Scientist: The target is a Eucalyptus protein with a Bet v I/major latex protein domain, and the binder is an 85-residue minibinder.

The target sequence is: MSGQVSYETEVKAGAAKVWGLYGTTKMALLAKEALPDTIIGLDILEGQGAVGTIIKITLAGGFSYKEKFTKVDHENRVKETEAIEGGFLNMGLSLYRLRLEVIGKDEESCMIKSTIEYEITNGASFDVSLVSVKLFADIAEVVKKQLTISASAN

The starting binder is: PSPEELEAKKAADRRWNRAWLERNLLVLRFDGDEVKLYKKDPGTGELTRLSDQYMAAVEAHVVNQYGVAPDVIEEVFAQEAAANN

Folding the sequences together gives this model.
């Protein structure tokens, strides 16, 4: 069984500026600093933001997993990562893939789209409500604040 | 925050947590003096113990999704477990 969830929001900053965070490890580092109640640990185990980069993320309660950057497309501003160890893979998922897209609108605005794709191992019992884009929505709000222009309405 | 505001926050968190747990057939109960998480069979009502790792995922979800503070989450879970005996 497979599924996906997604979230998108407008940012009043140019796509290149936003991609400077999302297309590197800077997004993860910023998220750890800005959301310490949710993200209690972040370790870059390998790489510096290109394909093959591995990050270990630890969330509140001690839930942890490693993700690997599997696509970093600077031309189209698309990054994909996959869980490779721990986390939901130990709870009945066979796939957990994040896709982050920065889509230009105007010279000073863009859309951030966050998509989680997942597959449940055959016969596994998994509570799909645990798959949530909320963290990435919160990160997008942090990015809006970091990049300046006060979002007048979100 | 005042003591009254803190208690109101905890009550709201517990009420929300109960609703979410019920929708997902999840039950918190004490096993001895420790809180454990169970899955409820929708047909029979039987409870099956979930792993501590599964409970950590639920805890992380509640903190992130609903803003329950990490320093009160244990108390909220214990209050819910006490209500379930």

What is the site like?

Colleague: It combines strands, loops and helices. The target offers hydrophobic side chains at Leu59, Phe63, Met91, Leu130 and Leu135, along with polar ones such as Asn90, Ser132 and Lys134. The binder meets them mainly with its second helix. All the structures and outcomes here are computed predictions, with no experimental check.

Scientist: Should A56W, in that helix, go into affinity maturation?

Colleague: No, it is predicted to undermine binding. The binder's Ala56 rests against the target's Phe63, whereas with tryptophan no reliable binding arrangement emerges. The space probably suits a methyl group and cannot take an indole. The starting design remains the incumbent, our best so far.

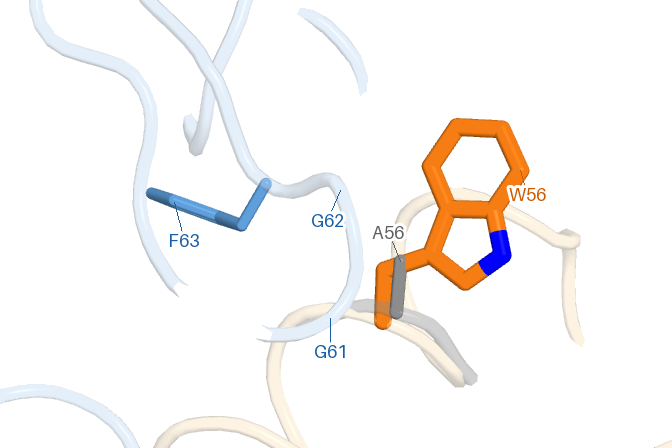
A56W beside target Gly61, Gly62 and Phe63, with the old side chain gray, the new one orange and target residues blue. Dashes in these pictures mark polar contacts in a single prediction; the description keeps to bonds found in a majority of the models.

Scientist: Does A57Y favour binding or disfavour it?

Colleague: It disfavours it in the predictions. The binder's Ala57 sits against target Phe63 and Met91, and the tyrosine variant cannot be placed with confidence. I infer that the ring stops the helix from approaching closely, so alanine stays.

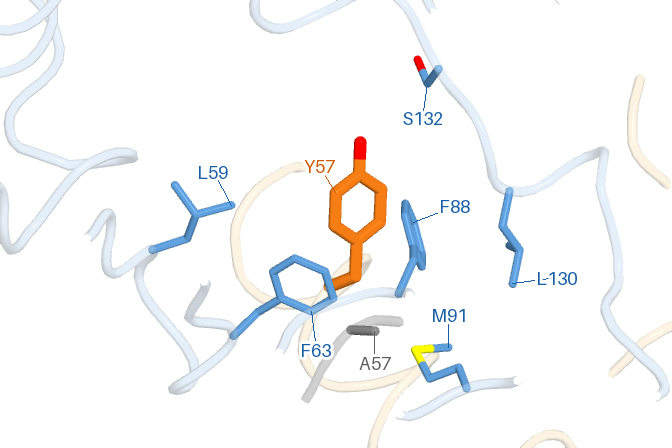
A57Y with target residues including Phe63, Phe88 and Met91.

Scientist: Does Q53E leave binding unchanged?

Colleague: No, predicted binding goes up sharply. Gln53, in the binder's second helix, simply touches target Asn90. Glutamate keeps that contact, reaches target Phe63, and hydrogen bonds to both Asn90 and the backbone of Gly87. Elsewhere, target Asp127 gains a salt bridge with binder Lys39 and a hydrogen bond with binder Tyr54. Both carboxylate oxygens accept hydrogen bonds, which may suit this cluster of donors better than an amide does. Q53E joins the incumbent.

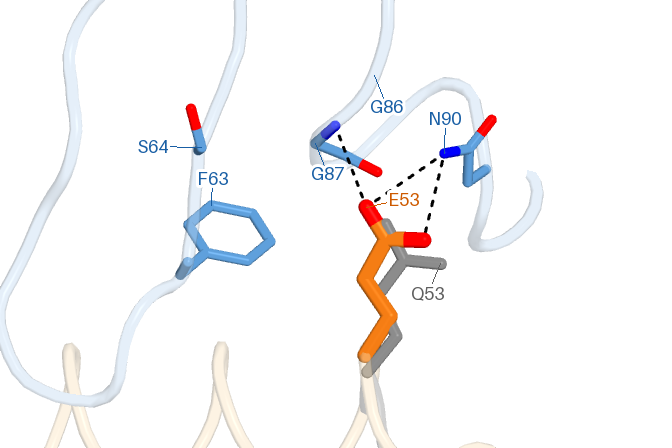
Q53E with target residues including Phe63, Gly87 and Asn90.

Scientist: Suppose I say A56V would impair recognition of the target. True?

Colleague: True, modelled recognition is badly impaired. Where the binder's Ala56 lies against target Phe63, valine leaves the whole placement uncertain. It is only modestly larger, but it branches near the backbone and is less comfortable in a helix. Together with tryptophan, it suggests very little spare room here.

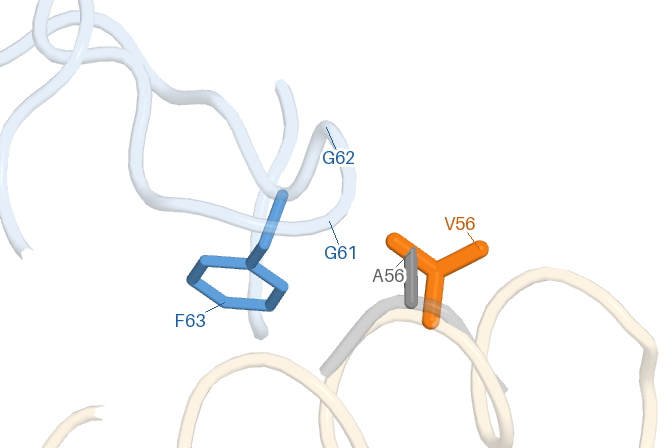
A56V beside target Gly61, Gly62 and Phe63.

Scientist: Should E53M be carried into affinity maturation?

Colleague: No, it is expected to undermine binding severely. Methionine has similar reach to the binder's Glu53 but is a poor hydrogen bond partner for target Gly87 and Asn90. That is a plausible cause, though the variant gives no trustworthy complex to inspect.

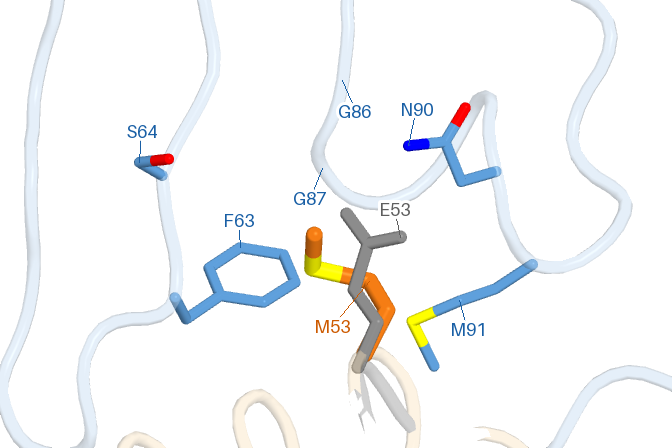
E53M with target residues including Gly87, Asn90 and Met91.

Scientist: Is P70K favourable for binding or unfavourable?

Colleague: Strongly unfavourable, by the prediction. Pro70, in the binder's third helix, leans on Asp37 in a target loop. Lysine might look like a natural partner for aspartate, yet the binder no longer docks convincingly. Proline's rigid ring may hold a local shape that matters more than a possible charge pair, and the incumbent keeps it.

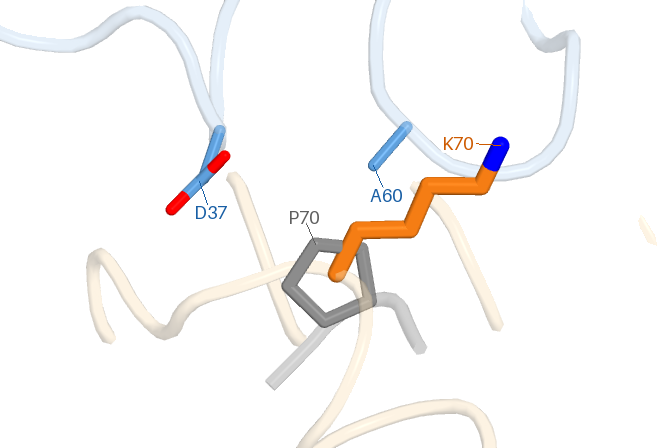
P70K beside target Asp37 and Ala60.

Scientist: Does binding stay the same with E53D?

Colleague: No, computed binding goes down. Aspartate still touches and hydrogen bonds to target Asn90, but loses glutamate's contacts with Phe63 and the Gly87 backbone. The links that binder Lys39 and Tyr54 gained to target Asp127 also go, although a backbone hydrogen bond appears between binder Ala60 and target Ala60. Since the charge is the same, the shorter reach is the likely problem.

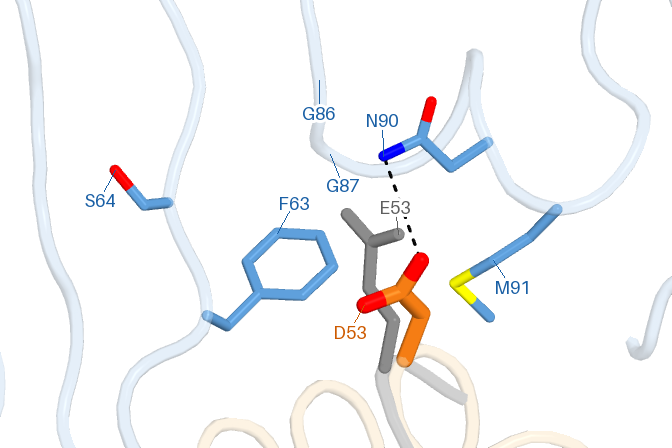
E53D with target residues including Phe63, Gly87 and Asn90.

Scientist: E53F would impair recognition. Is that true?

Colleague: True, and the predicted loss is large. The defined contacts of the binder's Glu53 give way to an uncertain docking. Target Phe63 might seem to invite another ring, but phenylalanine cannot supply the hydrogen bonds to Gly87 and Asn90. Glutamate stays, apparently because it combines length with accepting oxygens.

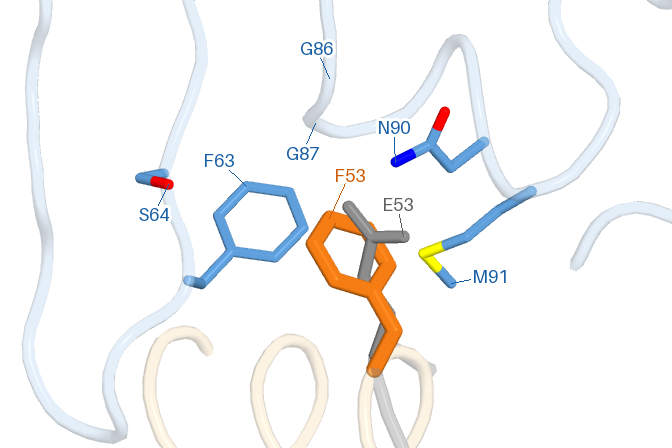
E53F with target residues including Phe63, Asn90 and Met91.

Scientist: Does Q65D belong in affinity maturation?

Colleague: No, it is predicted to weaken binding. Gln65, on the binder's second helix, hydrogen bonds to target Ser132. Aspartate keeps that bond and touches target Lys134, but the neighbouring binder Asn64 loses its hydrogen bonds to target Asp138 and the Leu135 backbone. The cost may therefore lie in disturbing the neighbour.

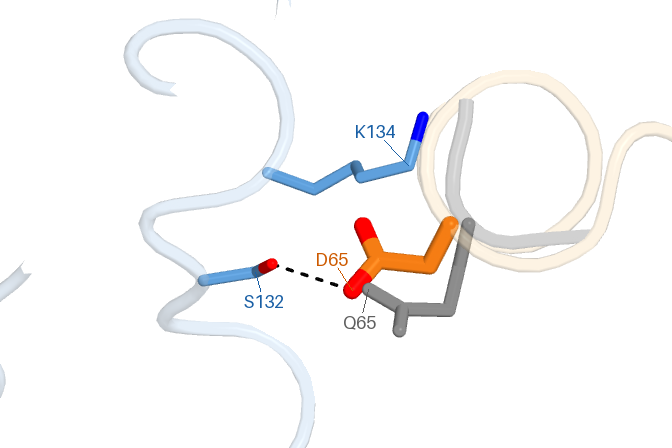
Q65D beside target Ser132 and Lys134.

Scientist: This round has two substitutions in the second helix. Does E59K/N64I favour binding or disfavour it?

Colleague: The pair favours modelled binding, and both enter the incumbent. Binder Lys59 lies against target Gly61, as glutamate did. Binder Ile64 keeps asparagine's packing with target Thr38, Lys134 and Leu135, but the hydrogen bonds to Lys134, Leu135 and Asp138 go. Binder Glu53 also slips off target Phe63. A hydrophobic side chain may suit the carbon-rich surface around position 64, and it costs less to remove from water than an amide. Still, the charge reversal at 59 comes with it, so neither can take the credit alone.

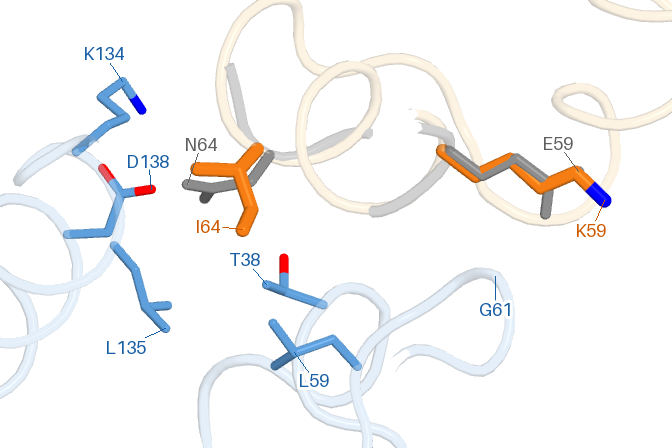
E59K/N64I with target residues including Thr38, Gly61, Lys134 and Leu135.

Scientist: Does I64F leave binding unchanged?

Colleague: No, predicted binding falls steeply. Phenylalanine still meets target Thr38 and Lys134 but loses isoleucine's contact with Leu135. Being hydrophobic is apparently not enough: a flat ring may be unable to settle where a compact, branched chain fits.

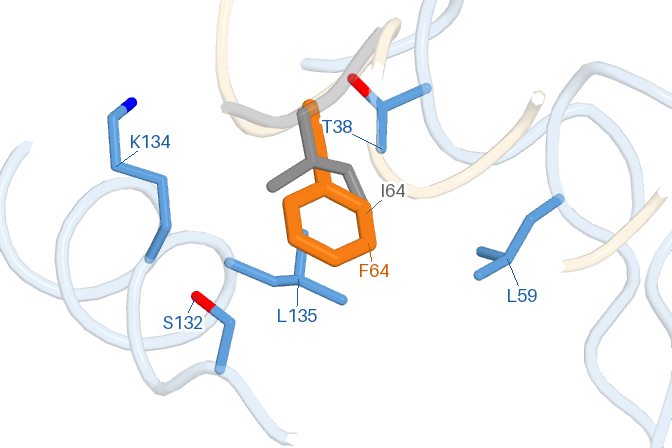
I64F with target residues including Thr38, Lys134 and Leu135.

Scientist: Here is a claim about the binder's first helix: W20H would impair recognition. True?

Colleague: Not true, computed recognition stays about steady. Binder Trp20 rests on target Leu130, while histidine only grazes target Asp127 and Ser129. Giving up that packing at so little cost suggests it is peripheral. With no clear gain, the incumbent keeps tryptophan.

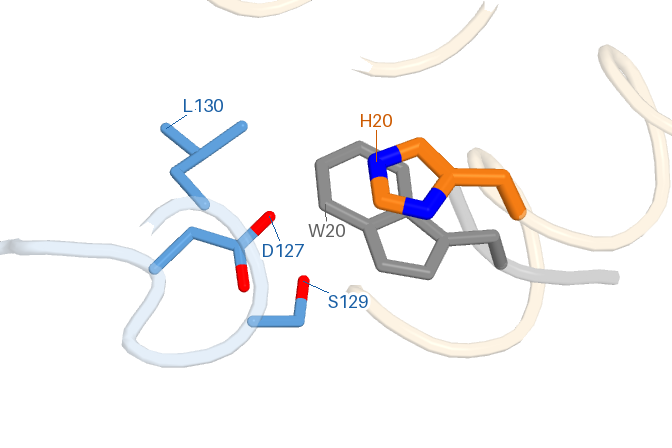
W20H beside target Asp127, Ser129 and Leu130.

Scientist: Should H61F/Q65D go into affinity maturation?

Colleague: It is optional, as predicted binding seems unaffected, and it is not carried forward. Binder Phe61 contacts target Leu130 just as histidine does, and binder Asp65 retains glutamine's hydrogen bond to target Ser132 and contact with Lys134. Q65D may be harmless now because Ile64 has no side-chain hydrogen bonds to lose, or H61F may offset a penalty. This round cannot separate those readings.

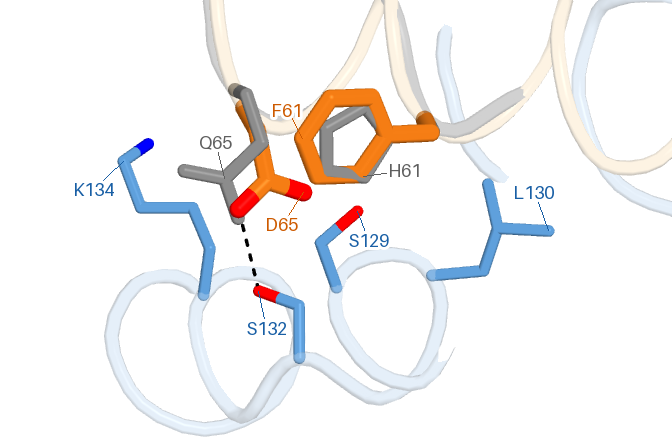
H61F/Q65D beside target Ser129, Leu130, Ser132 and Lys134.

Scientist: Does A60W, in the binder's second helix, work for binding or against it?

Colleague: Heavily against it, according to the prediction. The binder's Ala60 touches target Leu59. Tryptophan touches that too, plus the target's Thr38, Ala60, Phe63 and Leu135, so the contacts alone do not explain the loss. Perhaps the bulky ring strains the seating of the helix. Touching more of the target need not mean fitting it better.

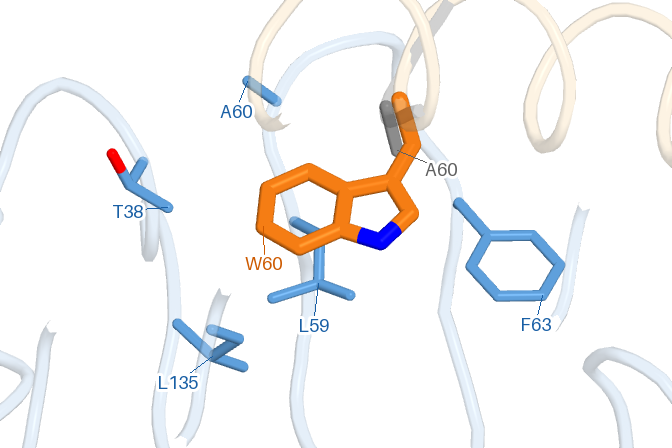
A60W among target Thr38, Leu59, Ala60, Phe63 and Leu135.

Scientist: Is binding unchanged by I64Y?

Colleague: No, it is expected to drop a long way. Of isoleucine's target partners, tyrosine keeps Thr38 and loses Lys134 and Leu135. Binder Ala56 gains contact with target Gly62, and the Ala60 backbones of the two chains form a hydrogen bond, but these do not compensate. Both aromatic substitutions lose Leu135, which points to a mismatch in shape.

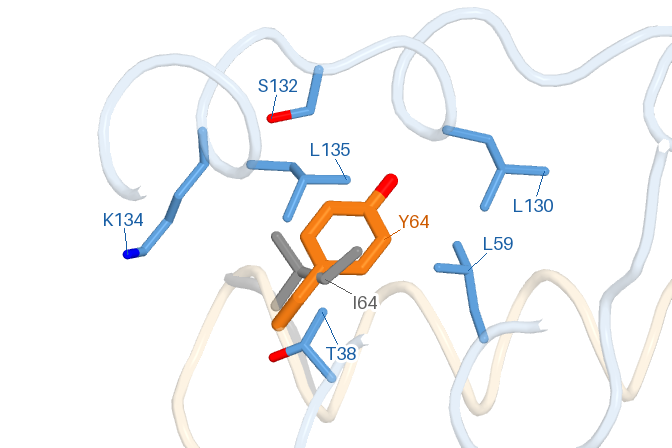
I64Y with target residues including Thr38, Lys134 and Leu135.

Scientist: V63M would impair recognition of the target. True or not?

Colleague: Not true, modelled recognition holds roughly level. At this second-helix position, valine and methionine both lie against the target's Ala60. Binder Pro70 picks up a contact with that same residue, while binder Lys59 loses target Gly61. There seems to be room for a longer chain but no reward, so valine stays.

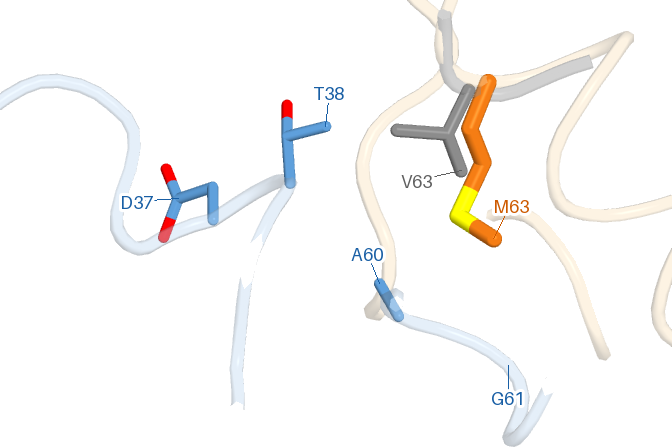
V63M beside target Asp37, Thr38, Ala60 and Gly61.

Scientist: Should K59Y be taken into affinity maturation?

Colleague: Yes, it is predicted to boost binding greatly, and it joins the incumbent. Binder Lys59 touches only target Gly61, whereas tyrosine covers both Ala60 and Gly61 of that loop. Binder Val63 also reaches target Thr38. Such small loop residues leave their backbone accessible, which may give a flat ring a good surface to lie on. The gain comes even though binder Trp20 leaves target Leu130, and binder Asn24 and Tyr54 lose their respective hydrogen bonds to target Ser129 and the Asp127 backbone.

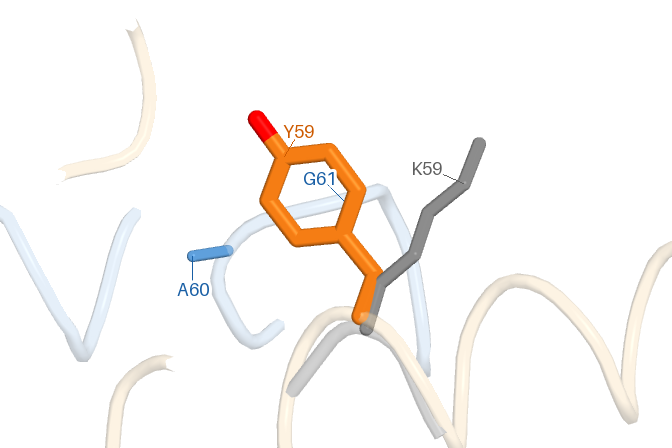
K59Y beside target Ala60 and Gly61.

Scientist: Which design is best overall?

Colleague: The one carrying Q53E/E59Y/N64I relative to the start. Its predicted binding is far better than the starting design's, and its interface is modelled with confidence.

Its sequence is: PSPEELEAKKAADRRWNRAWLERNLLVLRFDGDEVKLYKKDPGTGELTRLSDEYMAAVYAHVVIQYGVAPDVIEEVFAQEAAANN

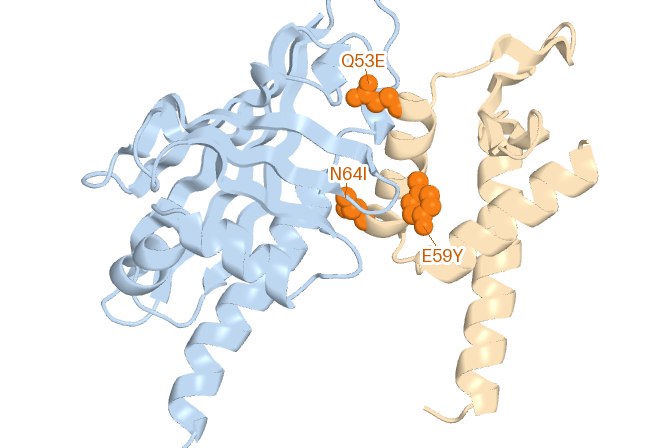
The whole final complex, with the target pale blue, the binder pale orange and the side chains of Q53E/E59Y/N64I as orange spheres.

Scientist: So what does this target want from a binder?

Colleague: The predictions favour a closely seated helix. At binder position 53 they favour glutamate, long enough to hydrogen bond to both target Gly87 and Asn90. At 59 they favour tyrosine over the target's Ala60 and Gly61. At 64, isoleucine suits target Thr38, Lys134 and Leu135, though its advantage over asparagine is seen only in a paired substitution.

Between these, the predictions favour alanine at binder positions 56, 57 and 60, facing the target's Phe63, Met91 and Leu59. Binder Tyr54 also lies on target Met91 and Leu130, but no round tests it. Binder Pro70 is worth keeping against target Asp37. Positions 20 and 63 tolerate the substitutions tried, as do 61 and 65 when changed together.

The things to avoid in the binder are extra bulk at those alanines, a shorter or nonpolar side chain at 53, aromatic rings at 64, lysine at 70, and aspartate at 65 while position 64 is asparagine.